# Substitutions in a minibinder against a bacterial cupin domain-containing protein

The target was a cupin domain-containing protein from bacteria.

Target sequence: MKTHGFWFLNTLVKIRISGDDNADHISVLEHHAPHGDSPPLHIHHTEDEIFVVLEGVFRFVIGGDEHQLQAGETILAPKGIPHAYRVESTSGGKWLTMTTGHDFENFVKAVSRPAEMDSLPERHGPPTEEFKAELSSQSSRHNIEIVGPPLH

Starting binder sequence: DDDALDDLDDNEVFPFDILLRYNPKALRRWFYDHKRKYGPDYYGFDEDLSFDDFVRRLRRVLRRRRR

A model of the two together, with the target as the first chain:
Amino acid sequence: MKTHGFWFLNTLVKIRISGDDNADHISVLEHHAPHGDSPPLHIHHTEDEIFVVLEGVFRFVIGGDEHQLQAGETILAPKGIPHAYRVESTSGGKWLTMTTGHDFENFVKAVSRPAEMDSLPERHGPPTEEFKAELSSQSSRHNIEIVGPPLH
Amino acid sequence: DDDALDDLDDNEVFPFDILLRYNPKALRRWFYDHKRKYGPDYYGFDEDLSFDDFVRRLRRVLRRRRR
Repeated sequence: MKTHGFWFLNTLVKIRISGDDNADHISVLEHHAPHGDSPPLHIHHTEDEIFVVLEGVFRFVIGGDEHQLQAGETILAPKGIPHAYRVESTSGGKWLTMTTGHDFENFVKAVSRPAEMDSLPERHGPPTEEFKAELSSQSSRHNIEIVGPPLH
Repeated sequence: DDDALDDLDDNEVFPFDILLRYNPKALRRWFYDHKRKYGPDYYGFDEDLSFDDFVRRLRRVLRRRRR
């Protein structure tokens, strides 16, 4: 049951189209994140990732090139190319992630908790040693390579 | 400032821990790419700071935040 989605790190993620539900495994996830949110710099080895900004202002780094996007704008993070983003708008941001495959969707499912309400998760204390090991293991299992720190 | 790593919050620091433990080759590559592109402005990367010195500083910061 996917009523509220997943609490993935400090974000809320909802599956709009599951890769399990189509033969080409196309996945569309809706994300909501607070100001300043940024994943580590990473590579998806098996899937292209298309980012569609719905709300807010984002800074993307893709292959070392910096781009700023706002609502209505779209960017491609090709498979094999390092990328990260940072939510620059003070009110937070919303976006879609569309992937040509569902490794990212399955990674999110593996490291997240079911969201208990339709809102961002509470901010936690520092991650445990066990969570850091699990994050690294699950990213590797889903062909996602962490290659640098988050954006500032 | 040499202590820029000390000022990072937990969400900024733990990806460095993951990199150091699980992908140190990528951390080294990022370190030199970042120095080349941005100079010493972030993380206290003086022009003479070696990767080994950076790792030593990083490990000190990480130890303070573990149990």

All structures and outcomes here were computed rather than measured, so they are plausible but untested predictions.

Round 1. D10F, in the binder's first helix, came out far behind the starting design, the initial reference, in the prediction. Asp10 had rested against the target's Pro126, but with phenylalanine there the binder could not be placed reliably. A large aromatic ring may have been a poor replacement for a small charged group, though no new contacts were available to show why.

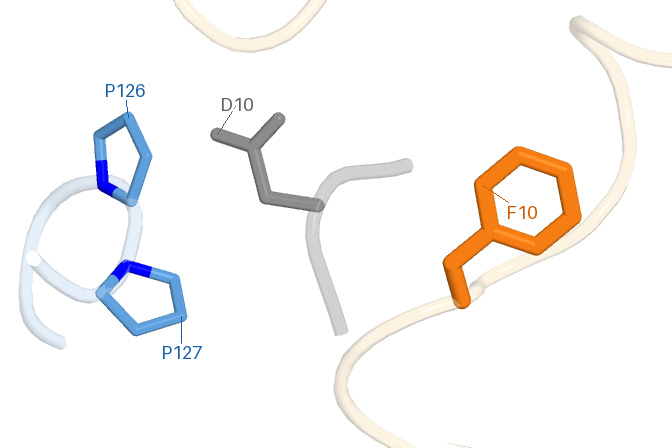
D10F overlaid on the earlier pose near target Pro126 and Pro127, with the old side chain in gray, the new one in orange and target residues in blue. In every panel, a dashed line is a polar contact in that particular model; the text counts only contacts that most of the models share.

Round 2. L19Y was predicted to bind much more weakly than the reference. Leu19, in the first helix, had lain along the target strand at Ile146, Val147 and Gly148, whereas the tyrosine variant found no convincing binding mode. The fit against this strand probably left little room for a longer, rigid side chain with a polar tip.

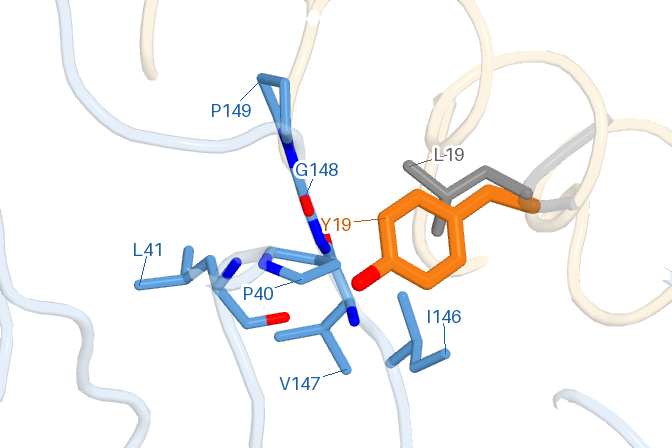
L19Y superimposed on the earlier pose, beside target Pro40, Leu41 and Ile146 to Pro149.

Round 3. Y43E underperformed the reference in silico by a wide margin. From a binder loop, Tyr43 had both leaned on the target's His152 and hydrogen-bonded to it. With glutamate, the arrangement of the complex became uncertain. A carboxylate can accept a hydrogen bond too, so the loss of the ring or the added charge may have been the problem.

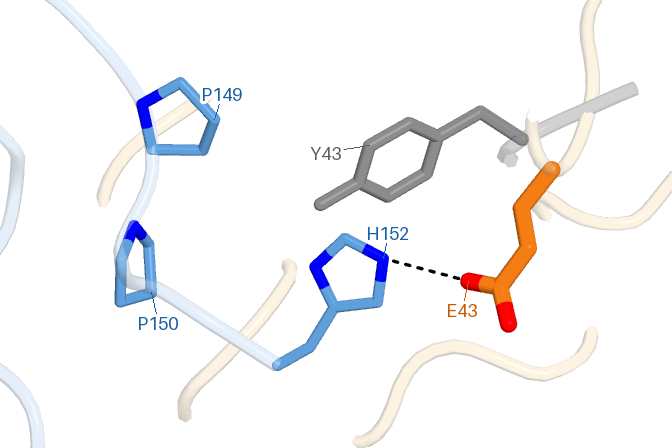
Y43E with target Pro149, Pro150 and His152.

Round 4. R66K was predicted to be harmless, but it offered no gain and was not kept. Arg66, in the binder's third helix, had touched the target's Glu129, while lysine made no lasting contact despite carrying the same charge. That contact apparently contributed little.

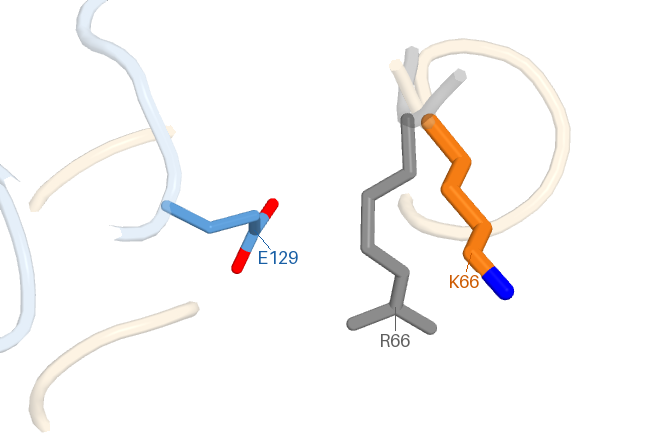
R66K with target Glu129.

Round 5. W30M was predicted to be very harmful. In the reference, Trp30 of the second helix had covered the target's Gly148 and Pro149, and with methionine the binder had no well-defined position. Glycine leaves the backbone exposed and proline pairs well with aromatic rings, so this patch likely suited a broad, flat indole better than a thin, flexible chain.

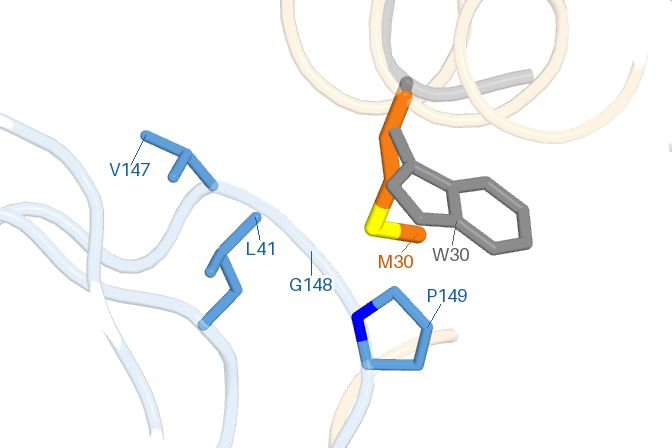
W30M laid over the earlier pose, near target Leu41, Val147, Gly148 and Pro149.

Round 6. L19M came out behind the reference in the prediction. Methionine still reached target Ile146, Val147 and Gly148, but its neighbors shifted. Binder Pro15 and Ile18 gained contacts with target Pro149 and Ser136, respectively, while binder Phe14 and Tyr22 lost theirs with Pro127 and Ala133. The hydrogen bond from binder Asn23 to the Ile146 backbone also disappeared. Leucine's compact, branched shape seemed to seat the helix better than either replacement.

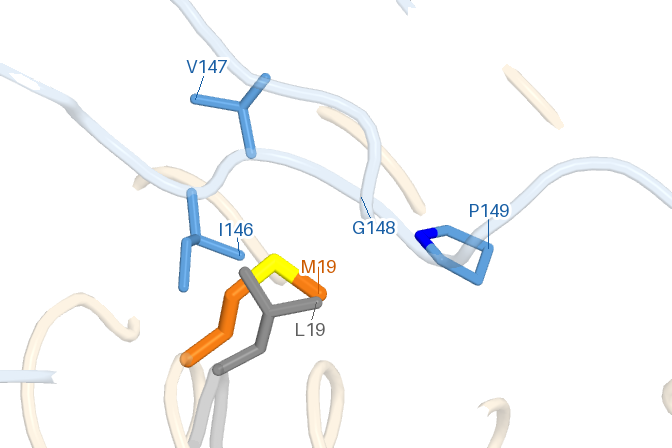
L19M against target Ile146, Val147, Gly148 and Pro149.

Round 7. D10F and Y22F together greatly underperformed the reference in silico. Asp10 had contacted target Pro126, and Tyr22, further along the first helix, target Ala133 and Ser136. The variant gave no dependable complex. Since D10F had been very harmful alone, this round could not show whether the tyrosine hydroxyl mattered.

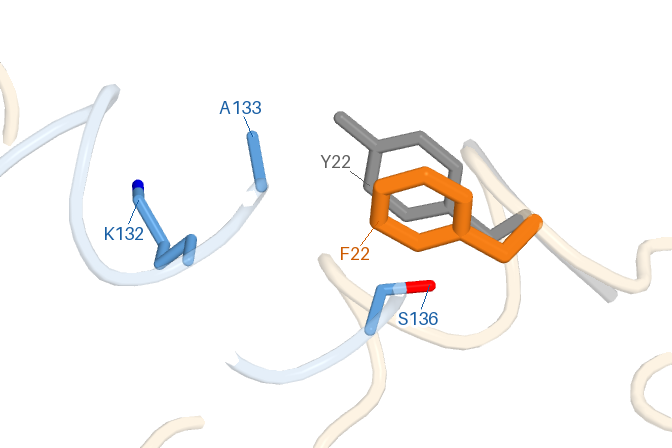
Y22F placed on the earlier pose, with target Lys132, Ala133 and Ser136.

Round 8. With A26H, binding was predicted to be far weaker than for the reference. Ala26, in the second helix, had set its methyl group against the target's Val147, and histidine left the docking unresolved. The simplest reading was that helix and strand lay too close to admit a ring.

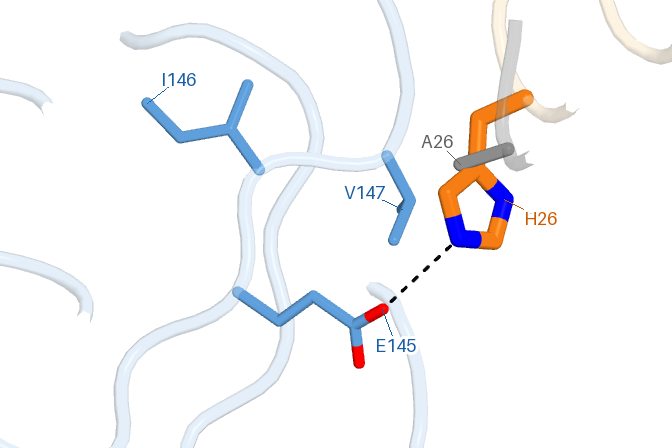
A26H beside target Glu145, Ile146 and Val147.

Round 9. F14Y combined with D17L fell far behind the reference in the prediction. On the first helix, Phe14 had nestled among target Pro127, Lys132 and Leu135, and Asp17 had formed a salt bridge with Lys132 while sitting near the target's similarly charged Glu129. No trustworthy placement emerged for the variant. Burying a hydroxyl or giving up the salt bridge could each have been costly, but the effects could not be separated.

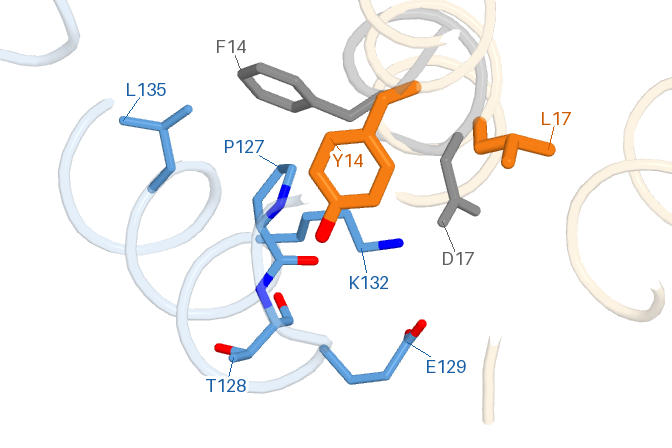
F14Y and D17L overlaid on the earlier pose, near target Pro127, Glu129, Lys132 and Leu135.

Round 10. The pair F14L and Y43T was predicted to be strongly harmful. It removed two binder rings, one from the target patch around Pro127, Lys132 and Leu135 and the other from target His152, and the binding geometry became uncertain. Smaller side chains may have failed to span those gaps, although neither substitution was tested alone.

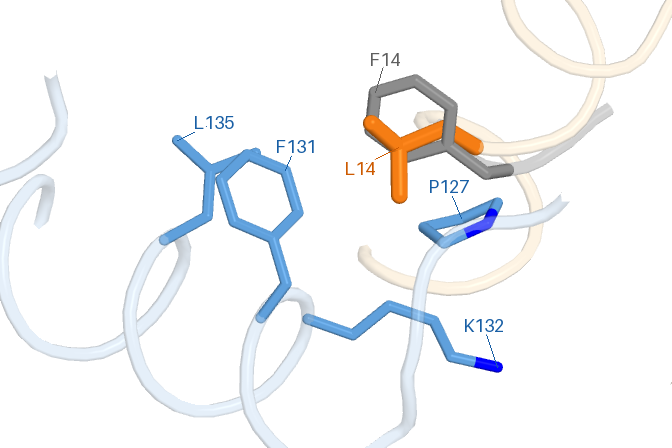
F14L among target Pro127, Phe131, Lys132 and Leu135.

Round 11. N11E underperformed the reference in silico. Asn11, in the first helix, had only grazed target Asn10, Arg123 and Pro150, whereas glutamate lay against Arg123 and formed a salt bridge with it. Further along the helix, however, Ile18 lost contact with target Lys132, and Tyr22 with target Ala133. The new ion pair perhaps did not repay the packing lost elsewhere.

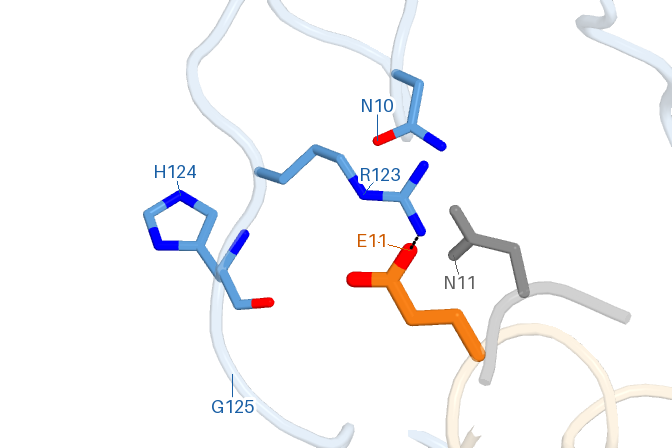
N11E with target Asn10, Arg123, His124 and Gly125.

Round 12. For D10V, the prediction was much weaker binding than the reference. Asp10 had touched target Pro126, and valine, like phenylalanine, left no credible docked structure. With hydrophobic residues of such different sizes both faring poorly, bulk alone was an unlikely cause. Aspartate's polarity or its effect on the start of the helix may have mattered, but the contacts did not settle this.

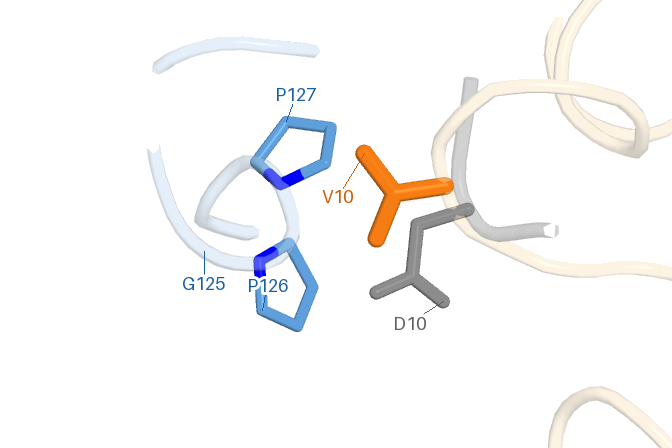
D10V superimposed on the earlier pose, by target Gly125, Pro126 and Pro127.

Round 13. I18F outperformed the starting design in silico and became the new reference. Ile18, in the first helix, had contacted only target Lys132. Phenylalanine reached Leu135 and Ser136 on the target helix and Ile146 on the strand. Binder Tyr22 also picked up Lys132, although binder Pro15 lost target Pro40 and binder Lys37 lost its hydrogen bond to target Gly64. The ring probably filled a largely hydrophobic space between helix and strand that isoleucine could not reach.

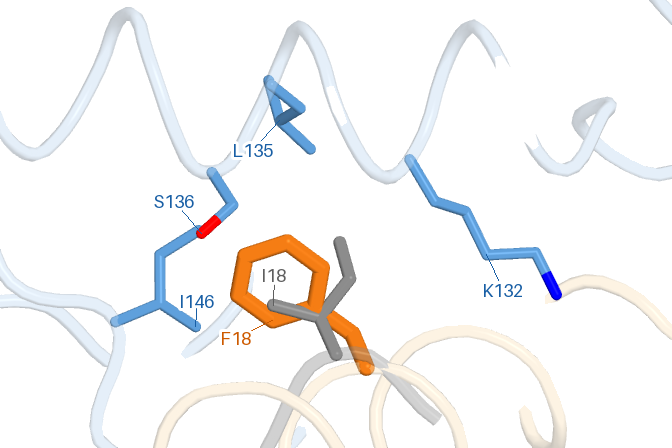
I18F with target Lys132, Leu135, Ser136 and Ile146.

Round 14. R21Q and Y42R together came out ahead in the prediction, and both joined I18F in the reference. In the first helix, Arg21's salt bridge with target Glu129 gave way to a hydrogen bond from Gln21 to target Lys132. In the binder loop, Arg42 kept the contact Tyr42 had made with target His152 and added a hydrogen bond. Binder Phe14 gained target Phe131, and the contacts with target Pro40 and Gly64 returned, while binder Asp10 left Pro126. Better-matched polar groups may have helped, but neither substitution could be credited individually.

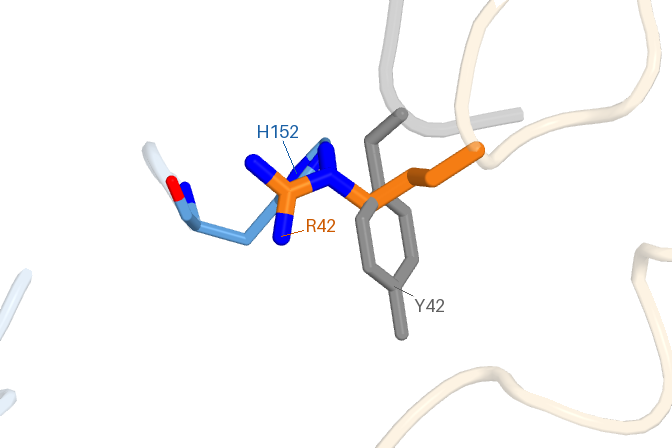
Y42R next to target His152.

Round 15. Y22K was predicted to bind more weakly than the new reference. Tyr22 had lain against target Lys132 and Ser136, and lysine found no stable partner. Binder Phe14 also lost target Pro127 and Phe131, and binder Phe18 lost target Leu135. The tyrosine likely helped hold the neighboring rings on the target helix, and a positive charge near Lys132 may have added repulsion.

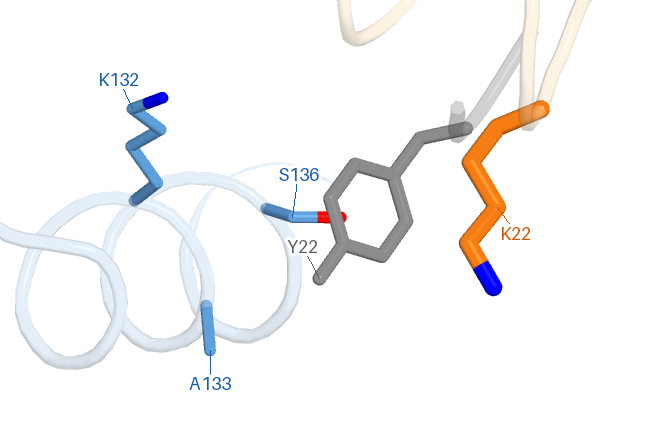
Y22K near target Lys132, Ala133 and Ser136.

Round 16. A26M heavily underperformed the reference in silico. Methionine touched target Val147 just as alanine had, so the contacts did not explain the drop. Taken with A26H, the result suggested that this position needed a small side chain, even when the larger one was flexible and hydrophobic.

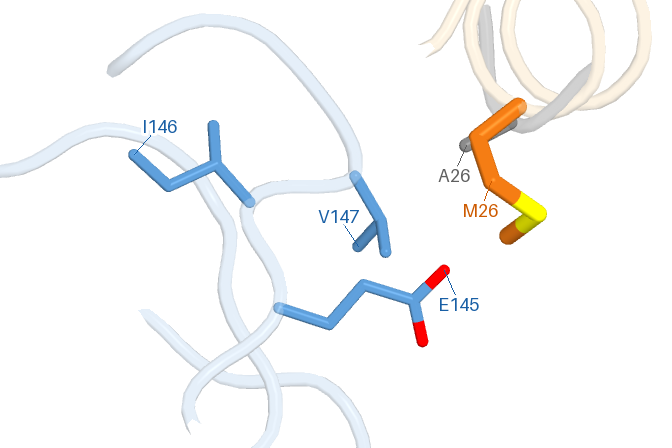
A26M beside target Glu145, Ile146 and Val147.

Round 17. K37H came out about level with the reference in the prediction and was not carried forward. Lys37, in the second helix, had hydrogen-bonded to the backbone of target Gly64. Histidine made no persistent contact, while binder Asp9 gained a hydrogen bond to target His152. Either the Gly64 bond was worth little or the new one made up for it.

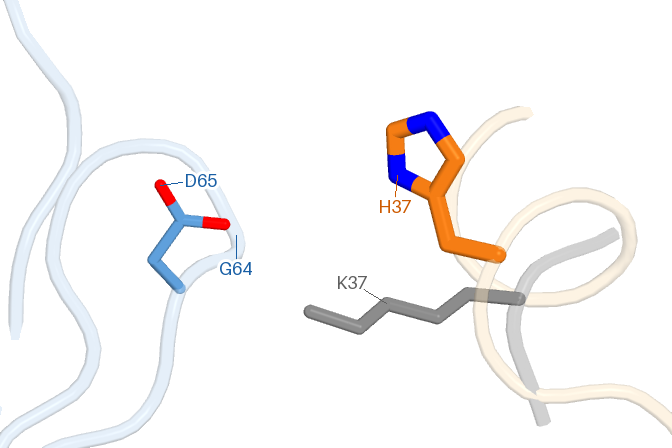
K37H with target Gly64 and Asp65.

Round 18. F18I, a return to the starting residue, was predicted to be harmful, so Phe18 stayed. The ring had contacted target Lys132, Leu135, Ser136 and Ile146, of which isoleucine kept only Lys132. Binder Gln21 moved its hydrogen bond from Lys132 to target Glu129, and binder Tyr22 traded Lys132 for target Ala133. This supported the idea that reaching across to the strand mattered, even with R21Q and Y42R present.

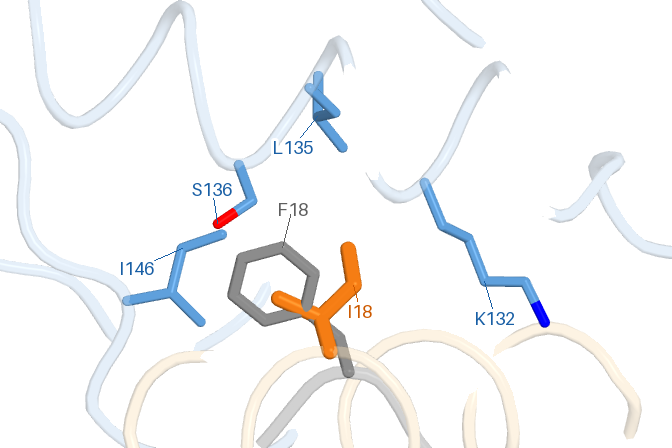
F18I with target Lys132, Leu135, Ser136 and Ile146.

Round 19. P15W was predicted to bind more tightly than the reference and was kept. Pro15, in the first helix, had touched target Pro40 and Pro150. Tryptophan retained both and extended to target Leu135 and Ile146. Binder Asn11 gained target Pro150 and a hydrogen bond to the backbone of target Ser38, and binder Leu19 reached target Pro149, although binder Gln21 lost its bond to Lys132. The indole probably enlarged the hydrophobic cluster around Phe18, and replacing proline may also have steadied the helix.

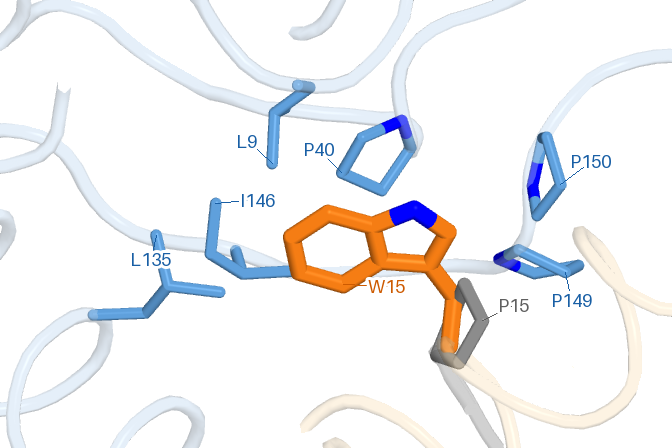
P15W among target Leu9, Pro40, Leu135, Ile146, Pro149 and Pro150.

The best design overall carried P15W, I18F, R21Q and Y42R. It came out far ahead of the starting design in the prediction, with a confidently modelled interface.

Final binder sequence: DDDALDDLDDNEVFWFDFLLQYNPKALRRWFYDHKRKYGPDRYGFDEDLSFDDFVRRLRRVLRRRRR

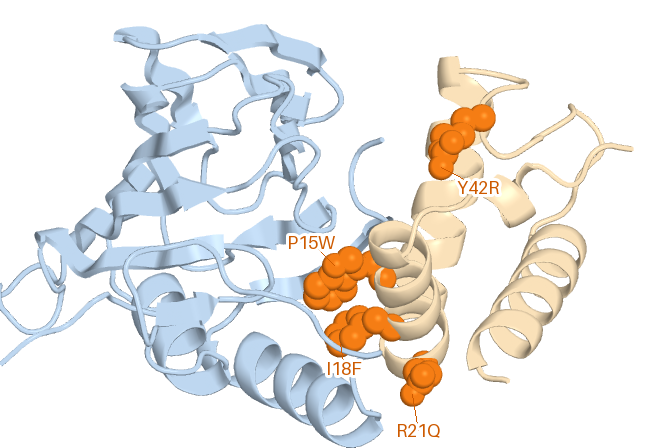
The whole final complex, with the target in pale blue, the binder in pale orange and the side chains that differ from the start as orange spheres.

Above all, the predictions favored an aromatic face on the binder's first helix, spanning the target helix at Lys132 to Ser136 and the strand at Ile146 to Pro149. Binder Trp15 and Phe18 both reached target Leu135 and Ile146, flanked by Tyr22 and Phe14, though the latter was only ever changed alongside another residue. Along the strand, the predictions favored close shape matching from the binder: leucine at 19, a small alanine at 26 and a broad tryptophan at 30.

Around the edges, they favored keeping binder Asp10, Asn11 and Tyr43, and adopting Gln21 and Arg42 as a pair, while Lys37 and Arg66 each tolerated the replacement tried. The changes to avoid were hydrophobic residues at binder position 10, longer side chains at 19, bulk at 26, and exchanging the rings at 22, 30 or 43 for charged or flexible chains. Even a new salt bridge was disfavored when it came with lost packing on the target helix.